Editing a nanobody against a DinB-like protein from Chitinophaga

The target, a DinB-like domain-containing protein (possibly one domain of it): MLLAEGGNNSLLQGVTINENLFKESDKWFVMELLKWSERHFQFGYTPAYIPFFIERLRATAPRLDEMTVLVSEDLMEIREGGKWSVKEHIGHLSDIEILHDSRLEDLQSGHELRPGDPDNKATWAAHYNQYPINEMIYHFRQLRDNFIKRVEHFPVAVLEKKSLHPRLGQELSLADFLYFVAEHDNHHLTFIAALLRPYLP

The starting nanobody: QVQLQESGGGLVQAGGSLRLSCAASGSISNIFAMGWYRQAPGKLRELVAAIRPGLSPIYADSVKGRFTISRDNAKNTVYLQMNSLKAEDTAVYYCNAKTYIGLLREDYWGQGTQVTVSS

In silico complex, binder last:
């Protein structure tokens, strides 16, 4: 157990990979991926970053579409070791978008952000493996497009207002929140990519 | 609205060759990719080869160098030339076509054709 020591990430203690372990492994994909709960964030982005984060958010659905376009349905339903399937990761993105959307109201008022469900009960209850992948990606895209439209109409007067994130214990503005959402997208894209790698050239 | 007609499967000895054909008809102008998938007993359906206009064909690692996908655009037909067949290639082979209507992607499948490689 060791640390990744570059830049501002020296405290990745839960799944620690030091430089020596990396050199003994020639492949990134043998490395254990960080759990979302282990991620640390440094906030403080100004509103000038908002357009850049919006374009990351806009890109998630097209990336999902390209990653899955050649994969058969049944491969995307596999649960290795009781972990989520590709479809469950994508369905989760739709589930959490509802929370992201509701949190825009909290940010606008400066109130503490509504908490998430750490057990993700909605994702398990939805039985996402029963739905066609194309419908799931289309649904997520519609939710994300609406979220982005709401962000684009956020009142200018409150762009720098901050709300407390109850799990992180950190204050964040709209720009910080969009970064956080973009990082959450990337977390699941990374897990999806890892799941799909054995089945794609 | 896309119909796929497959042909060319059958029984062949190891080391032999087969050529599969898949003709697409119907609302074919929206097709952006065609390909072949296979499913062996007890296994999941896997990609074998795919072709998208303007891009190089894509092959599963297990078939590279042995299988070739090609397309006759005038006939809207894709072919899979399968050489140096092995017992592990035994499967039902399915033709697939993918369309976009707006942002909605749709998959169309043939009925499948059995390829059996005798050991």
């Amino acid at each position: 157990m060791l640390l990744a020591e570059g830049g501002n990430n020296s405290l990745l203690q839960g799944v620690t990979i030091n430089e020596n372990l990396f050199k003994e492994s020639d492949k990134w994909f043998v490395m254990e991926l960080l759990k979302w709960s282990e991620r640390h964030f440094q906030f403080g982005y100004t509103p000038a970053y908002i357009p850049f984060f919006i374009e990351r958010l806009r890109a998630t659905a097209p990336r999902l579409d390209e990653m899955t376009v050649l994969v058969s349905e049944d491969l995307m339903e596999i649960r290795e070791g009781g972990k989520w399937s590709v479809k469950e990761h994508i369905g989760h993105l739709s589930d959490i978008e509802i929370l992201h959307d509701s949190r825009l109201e909290d940010l606008q008022s400066g109130h503490e952000l509504r908490p998430g469900d750490p057990d993700n009960k909605a994702t398990w209850a939805a039985h996402y493996n029963q739905y066609p992948i194309n419908e799931m990606i289309y649904h997520f895209r519609q939710l994300r497009d609406n979220f982005i439209k709401r962000v684009e109409h956020f009142p200018v007067a409150v762009l720098e207002k901050k709300s407390l994130h109850p799990r992180l214990g950190q204050e964040l503005s709209l720009a910080d929140f969009l970064y956080f959402v973009a990082e959450h997208d990337n977390h699941h894209l990374t897990f999806i990519a890892a799941l799909l790698r054995p089945y794609l050239p | 609205q896309v119909q796929l007609q497959e042909s060319g499967g059958g029984l062949v000895q190891a080391g032999g060759s087969l050529r599969l054909s898949c003709a697409a008809s119907g609302s074919i102008s929206n097709i952006f990719a065609m390909g072949w998938y296979r499913q062996a007993p007890g296994k999941l359906r896997e990609l074998v080869a795919a072709i998208r206009p303007g891009l190089s064909p894509i092959y599963a690692d297990s078939v590279k160098g042995r299988f070739t996908i090609s397309r006759d655009n005038a006939k809207n037909t894709v072919y899979l030339q399968m050489n140096s067949l092995k017992a592990e290639d035994t499967a039902v082979y399915y033709c697939n076509a993918k369309t976009y209507i707006g942002l909605l992607r749709e998959d169309y499948w043939g009925q499948g054709t059995q390829v059996t490689v005798s050991s």

The site is mostly helical. One stretch of the target offers acidic D65, E66 and D74 alongside hydrophobic V69, L70, L75 and I78. A helix adds N134, Y138, R141 and D145, and P201 ends the chain. Numbering is sequential along each chain, with no antibody scheme. All structures and outcomes here are computed, and none comes from an experiment. Each round edits the working design, the best so far, and is compared with it.

1. What happens with A50W in CDR2, plus L103D and R105S in CDR3? The variant scores below the starting nanobody and is dropped. Binder A50 sits against target L70, L103 against target Y138 and R141, and R105 forms a salt bridge to target D65 within a web of hydrogen bonds. The variant has no reliable pose, but serine is probably too short for that web, and tryptophan may crowd L70.

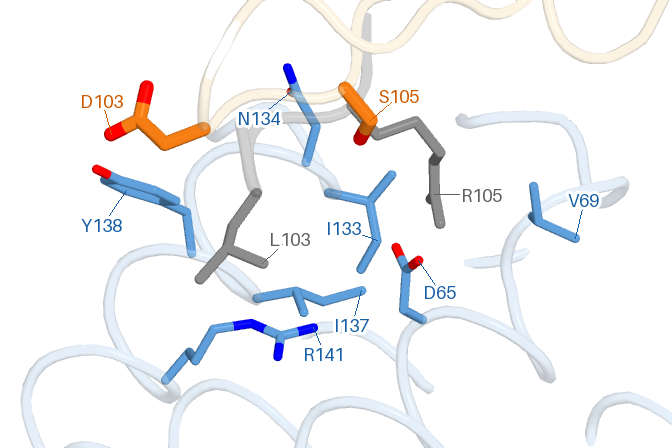
R105S and L103D, overlaid on the earlier pose near target D65, Y138 and R141, with old side chains gray, new ones orange and target residues blue. Here and below, any dashes link polar atoms that lie close in one sampled model; the discussion ignores those that don't recur across predictions.

2. How do I58L in CDR2 and Y100W and E106Y in CDR3 fare? Their predicted effect is strongly negative, so they are discarded. Binder I58 rests on target P201, E106 grazes target N134, and Y100 lies against target D65 and hydrogen-bonds to it. The new pose is uncertain. Tryptophan lacks tyrosine's hydroxyl, a natural partner for a carboxylate, which is one possible cause.

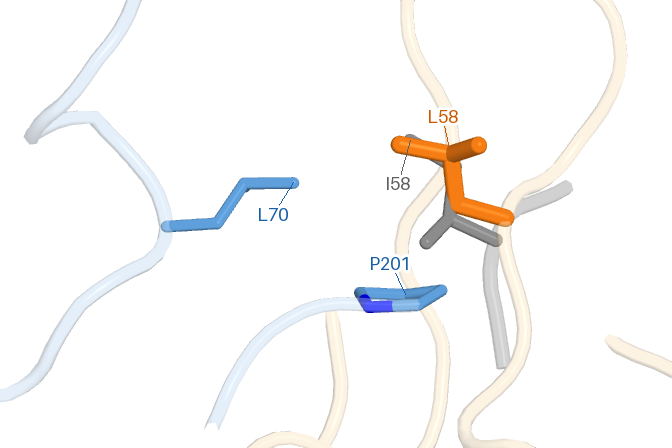
I58L beside target L70 and P201.

3. What about Y100K with R105N? The pair is predicted to destabilize the complex severely and is not kept. Both original CDR3 residues hold target D65, and no dependable pose emerges without them. Lysine's charge suits an aspartate in principle, but it seems unable to make up for losing the ring at 100 and the long arginine at 105.

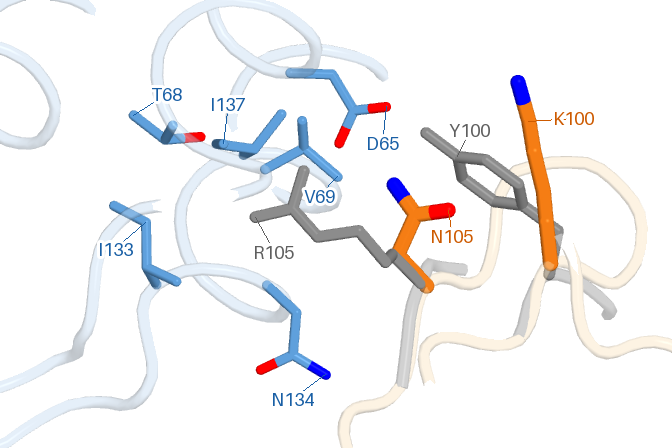
R105N and Y100K, overlaid on the earlier pose near target D65, T68 and V69.

4. Where do A50V, L104D and E106D lead? They score far below the working design, which stays. The model cannot place this variant with confidence. Binder L104 in CDR3 had covered target Y138, and a small, charged aspartate is probably a poor partner for that ring. Valine also adds bulk beside target L70, so the cause is unresolved.

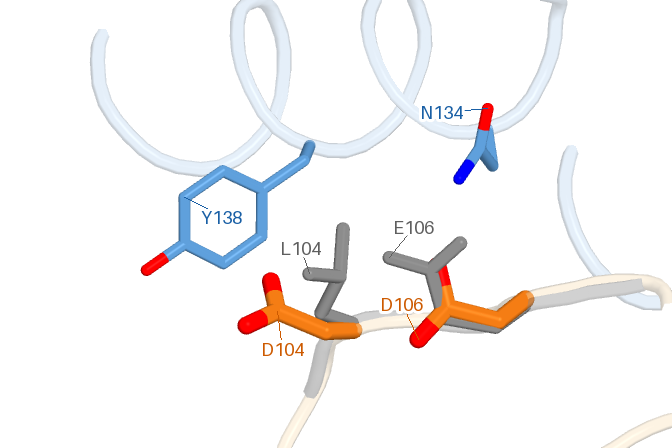
L104D and E106D, overlaid on the earlier pose near target N134 and Y138.

5. What comes of Y100G and R105L? They are expected to hurt badly and are set aside, with no trustworthy pose. Leucine might preserve binder R105's contact with target V69, but its side chain cannot hydrogen-bond to target D65 or T68. With glycine at 100, both polar links to D65 disappear, a likely explanation.

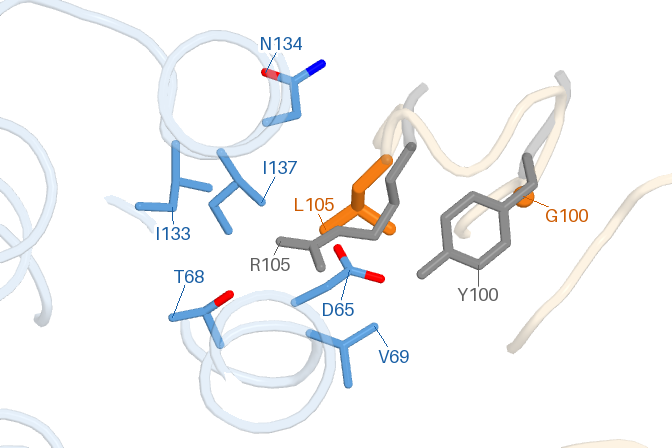
R105L and Y100G, overlaid on the earlier pose near target D65, T68 and V69.

6. And A50Y and Y59E in CDR2, together with Y100N? This set is predicted to be highly deleterious and goes no further. Its pose is undetermined. Tyrosine may be too large where alanine met target L70, and asparagine may fall short of target D65. Binder Y59 only brushes target P201, so it has little direct contact to lose.

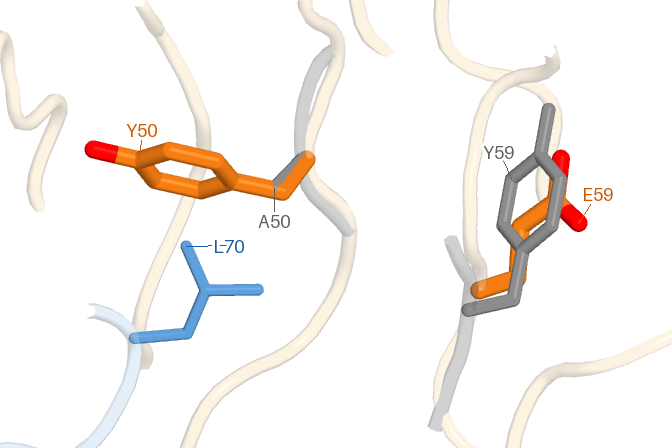
A50Y and Y59E, overlaid on the earlier pose near target L70.

7. What do S56P and I58V do in CDR2? They are predicted to be beneficial, and both enter the working design. Binder V58 still meets target P201 and now touches L70 too, although binder R45 loses a backbone hydrogen bond to target D74. Position 56 makes no lasting contact before or after. Valine may fit the hydrophobic patch better, or proline may stiffen the loop.

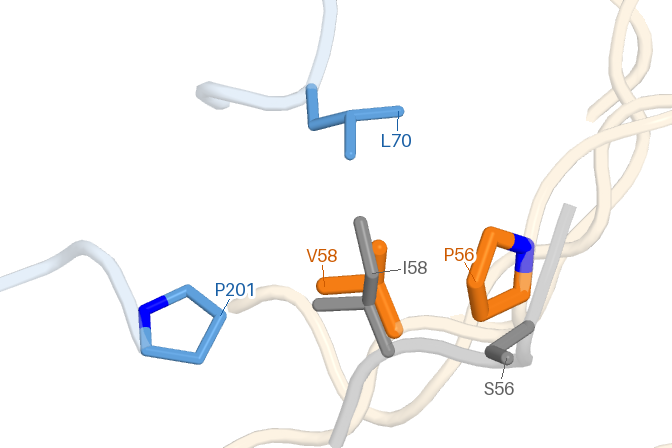
I58V and S56P, with target L70 and P201.

8. How does the design respond to Y59N, Y100G, L104W and R105S? It scores far below the working design, and the edits are dropped. No convincing pose remains. As in round 5, both binder side chains that hold target D65 are gone, which may be enough to explain it. Tryptophan also puts much more bulk beside target Y138.

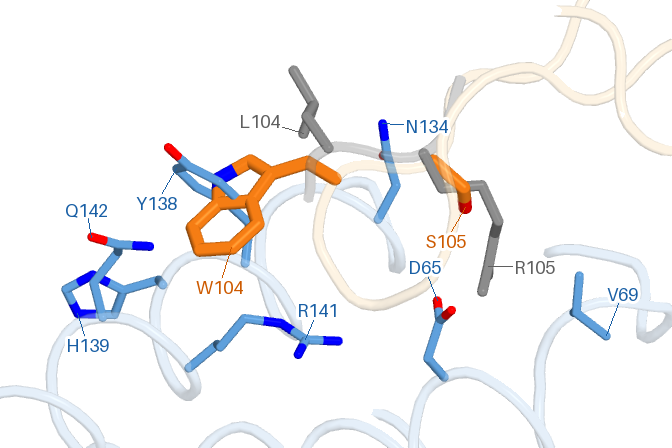
R105S and L104W, overlaid on the earlier pose near target D65, N134 and Y138.

9. What follows from S29D in CDR1, with L103Y and E106L in CDR3? The predicted effect is positive, and all three are carried forward. Binder Y103 lies against target Y138 and R141, as leucine did, and a ring may suit those flat aromatic and guanidinium groups. Position 106 still only skims target N134, and 29 has no steady partner. The contacts do not reveal which edit matters.

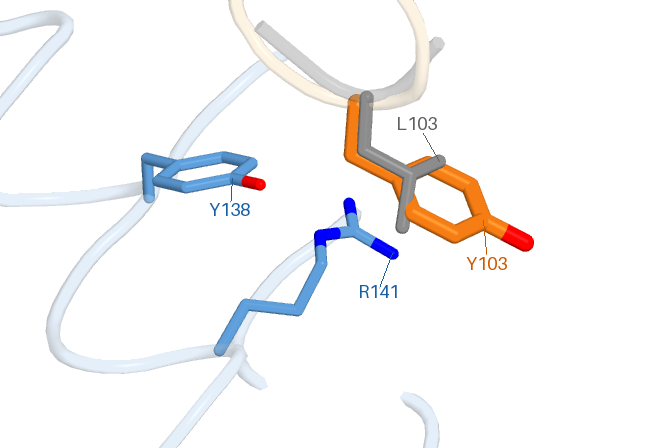
L103Y beside target Y138 and R141.

10. What is the effect of R52S in CDR2 and L104F in CDR3? They are predicted to destabilize the complex greatly and are left behind. Binder R52 forms a salt bridge with target E66, which serine cannot make. L104, now touching target N134 as well as Y138, becomes a rigid ring that may not fit. Without a credible pose, either could be responsible.

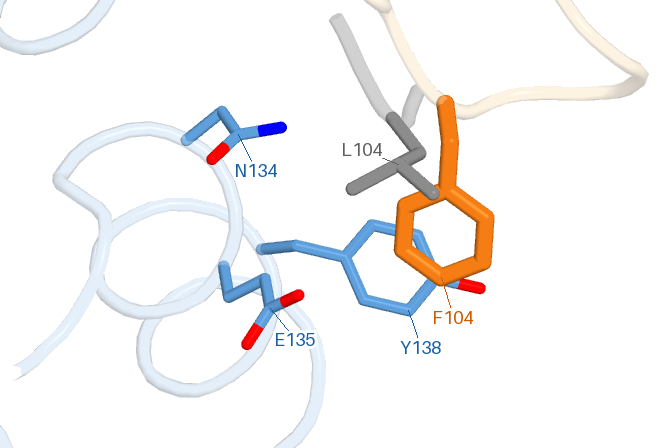
L104F, overlaid on the earlier pose near target N134, E135 and Y138.

11. How about F32L in CDR1, combined with Y59H and Y100L? These edits are expected to hurt a great deal, so the working design stands. The resulting pose is unreliable. Binder F32 rests on target V69, which the smaller leucine may cover less well, and leucine at 100 cannot supply tyrosine's hydrogen bond to target D65.

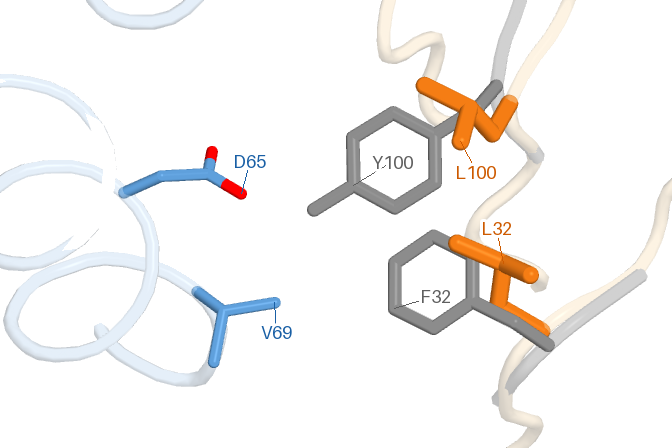
Y100L and F32L, overlaid on the earlier pose near target D65 and V69.

12. What do R52I, Y59F and Y103L bring? The variant scores below the working design and is not adopted. Binder I52 has no stable contact, so the salt bridge to target E66 is lost. F59 still grazes target P201, and the restored L103 still meets target Y138 and R141. The missing charge pair is the clearest change and a plausible cause.

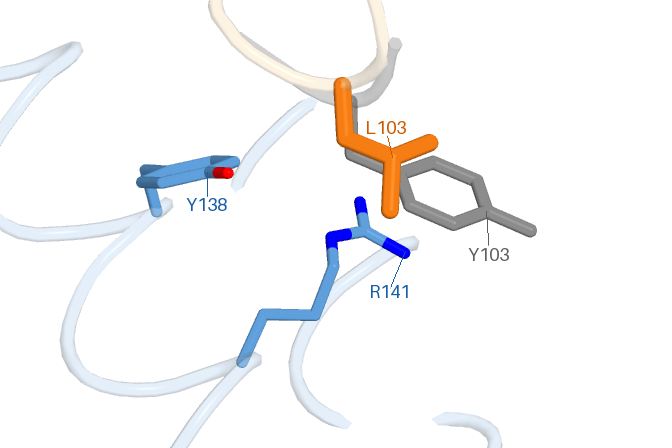
Y103L beside target Y138 and R141.

13. What if CDR3 takes K98R, Y100I, Y103F and L104R? The predicted effect is sharply negative, and none is retained. Binder K98 had hydrogen-bonded to the backbone of target V69 while lying against V69 and L70. With no firm pose, explanations are tentative: arginine may fit that spot poorly, isoleucine cannot hydrogen-bond to target D65, and R104 brings positive charge toward target R141.

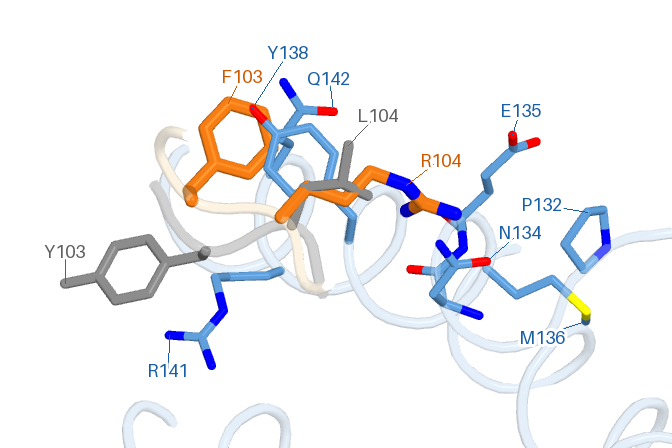
L104R and Y103F, overlaid on the earlier pose near target N134, Y138 and R141.

14. How do A50P, Y59V and Y103D turn out? Together they are predicted to be very deleterious and are discarded. The model settles on no clear pose. Proline removes a backbone NH and could distort the binder strand facing target L70. Aspartate replaces the ring beside target Y138 and R141, but its own effect cannot be separated out.

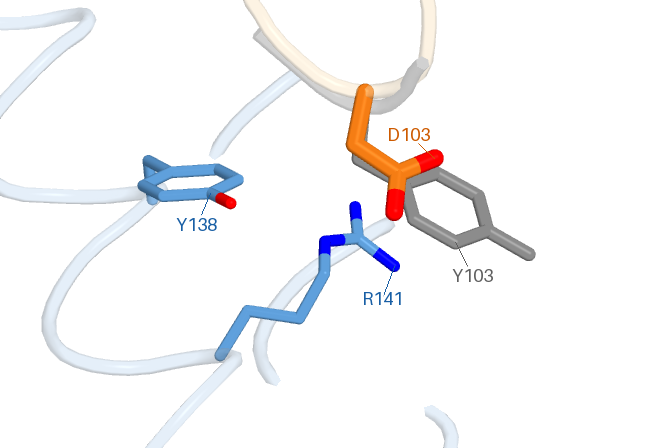
Y103D beside target Y138 and R141.

15. What results from Y103F and L104I? The pair scores far below the working design and is dropped. Binder F103 keeps target R141 but loses Y138, while I104 keeps target Y138 but loses N134. Both swaps are chemically conservative, so this part of CDR3 appears sensitive to exact side-chain shape.

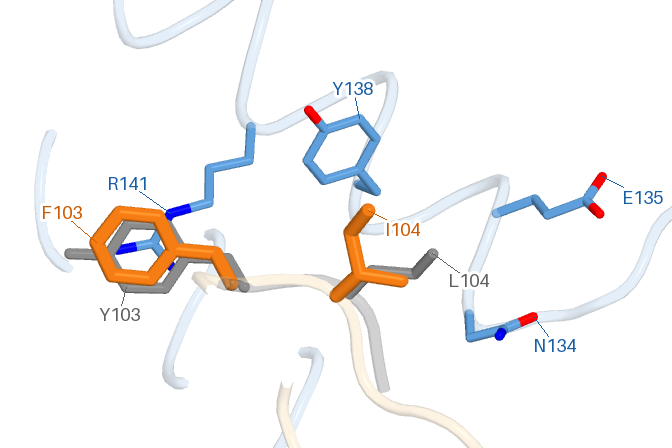
Y103F and L104I, with target N134, Y138 and R141.

16. What happens with glutamine at two positions, A50Q and Y103Q? The edits are expected to hurt severely and are not kept. The pose is again uncertain. Binder Q50 puts a longer, polar side chain against hydrophobic target L70, a likely mismatch, while Q103 gives up the ring that lay on target Y138 and R141.

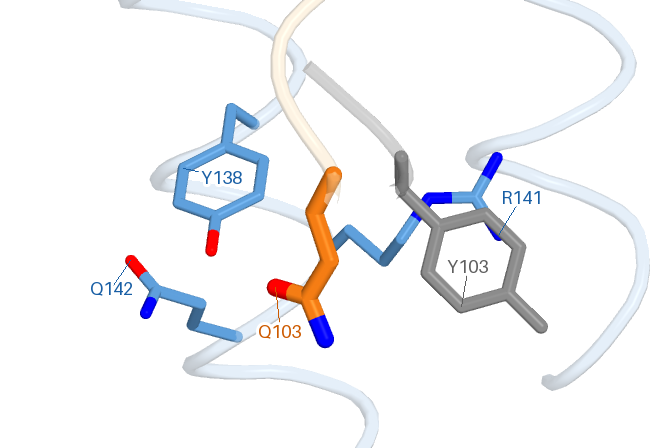
Y103Q, overlaid on the earlier pose near target Y138, R141 and Q142.

17. What about I28T in CDR1, P53T in CDR2, and I101E and Y103D in CDR3? They are predicted to stabilize the complex, and all join the working design. Binder D103 stays against target Y138 and R141 and gains a salt bridge to R141, despite the like charge of target D145 nearby. The other edited positions have no steady contact before or after. The bridge may contribute, though it is not tested alone. D103 also appears in rounds 1 and 14, which suggests that the accompanying edits caused those losses.

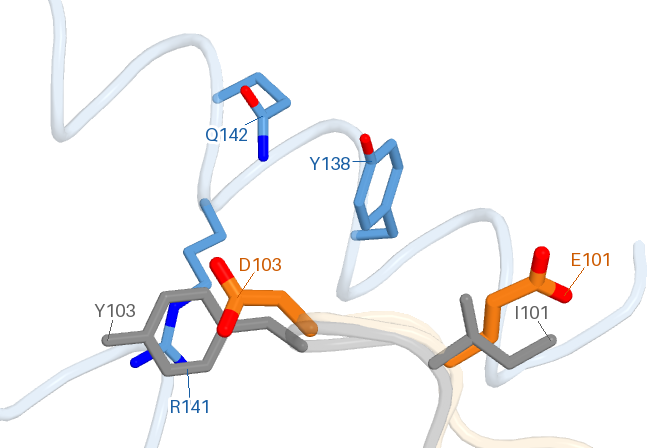
Y103D and I101E, with target Y138, R141 and Q142.

The design from round 17 is the best overall. It scores far above the start and has a confidently predicted interface. It carries I28T, S29D, P53T, S56P, I58V, I101E, L103D and E106L: QVQLQESGGGLVQAGGSLRLSCAASGSTDNIFAMGWYRQAPGKLRELVAAIRTGLPPVYADSVKGRFTISRDNAKNTVYLQMNSLKAEDTAVYYCNAKTYEGDLRLDYWGQGTQVTVSS

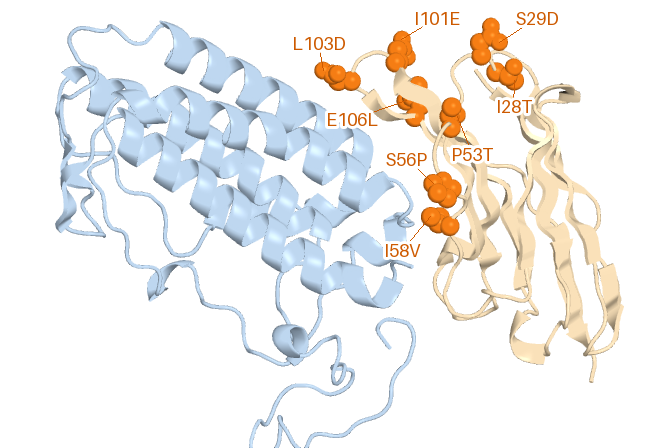
The whole final complex, with the target pale blue, the binder pale orange and side chains that differ from the start as orange spheres.

What does this target want from a binder? Every round combines edits, so each preference is an inference. The predictions favor polar and positive partners for the target's acids: binder Y100 and R105 at D65, and R52 at E66. Every variant replacing one of these scores lower.

Around target V69 and L70, they favor close hydrophobic packing from binder F32, Y37, L47 and a small A50, with Y37 and K98 hydrogen-bonding to the target backbone. Valine is acceptable at binder position 58, though its contacts do not persist in the final model. Framework L44 covers target L75 and I78, and R45 makes backbone hydrogen bonds to target S72 and D74, but neither is tested by an edit.

At target Y138 and R141, the predictions favor leucine at binder 104 and allow several answers at 103, including tyrosine and the final aspartate that pairs with R141. They argue against enlarging A50, reshaping L104 or removing the partners of target D65 and E66.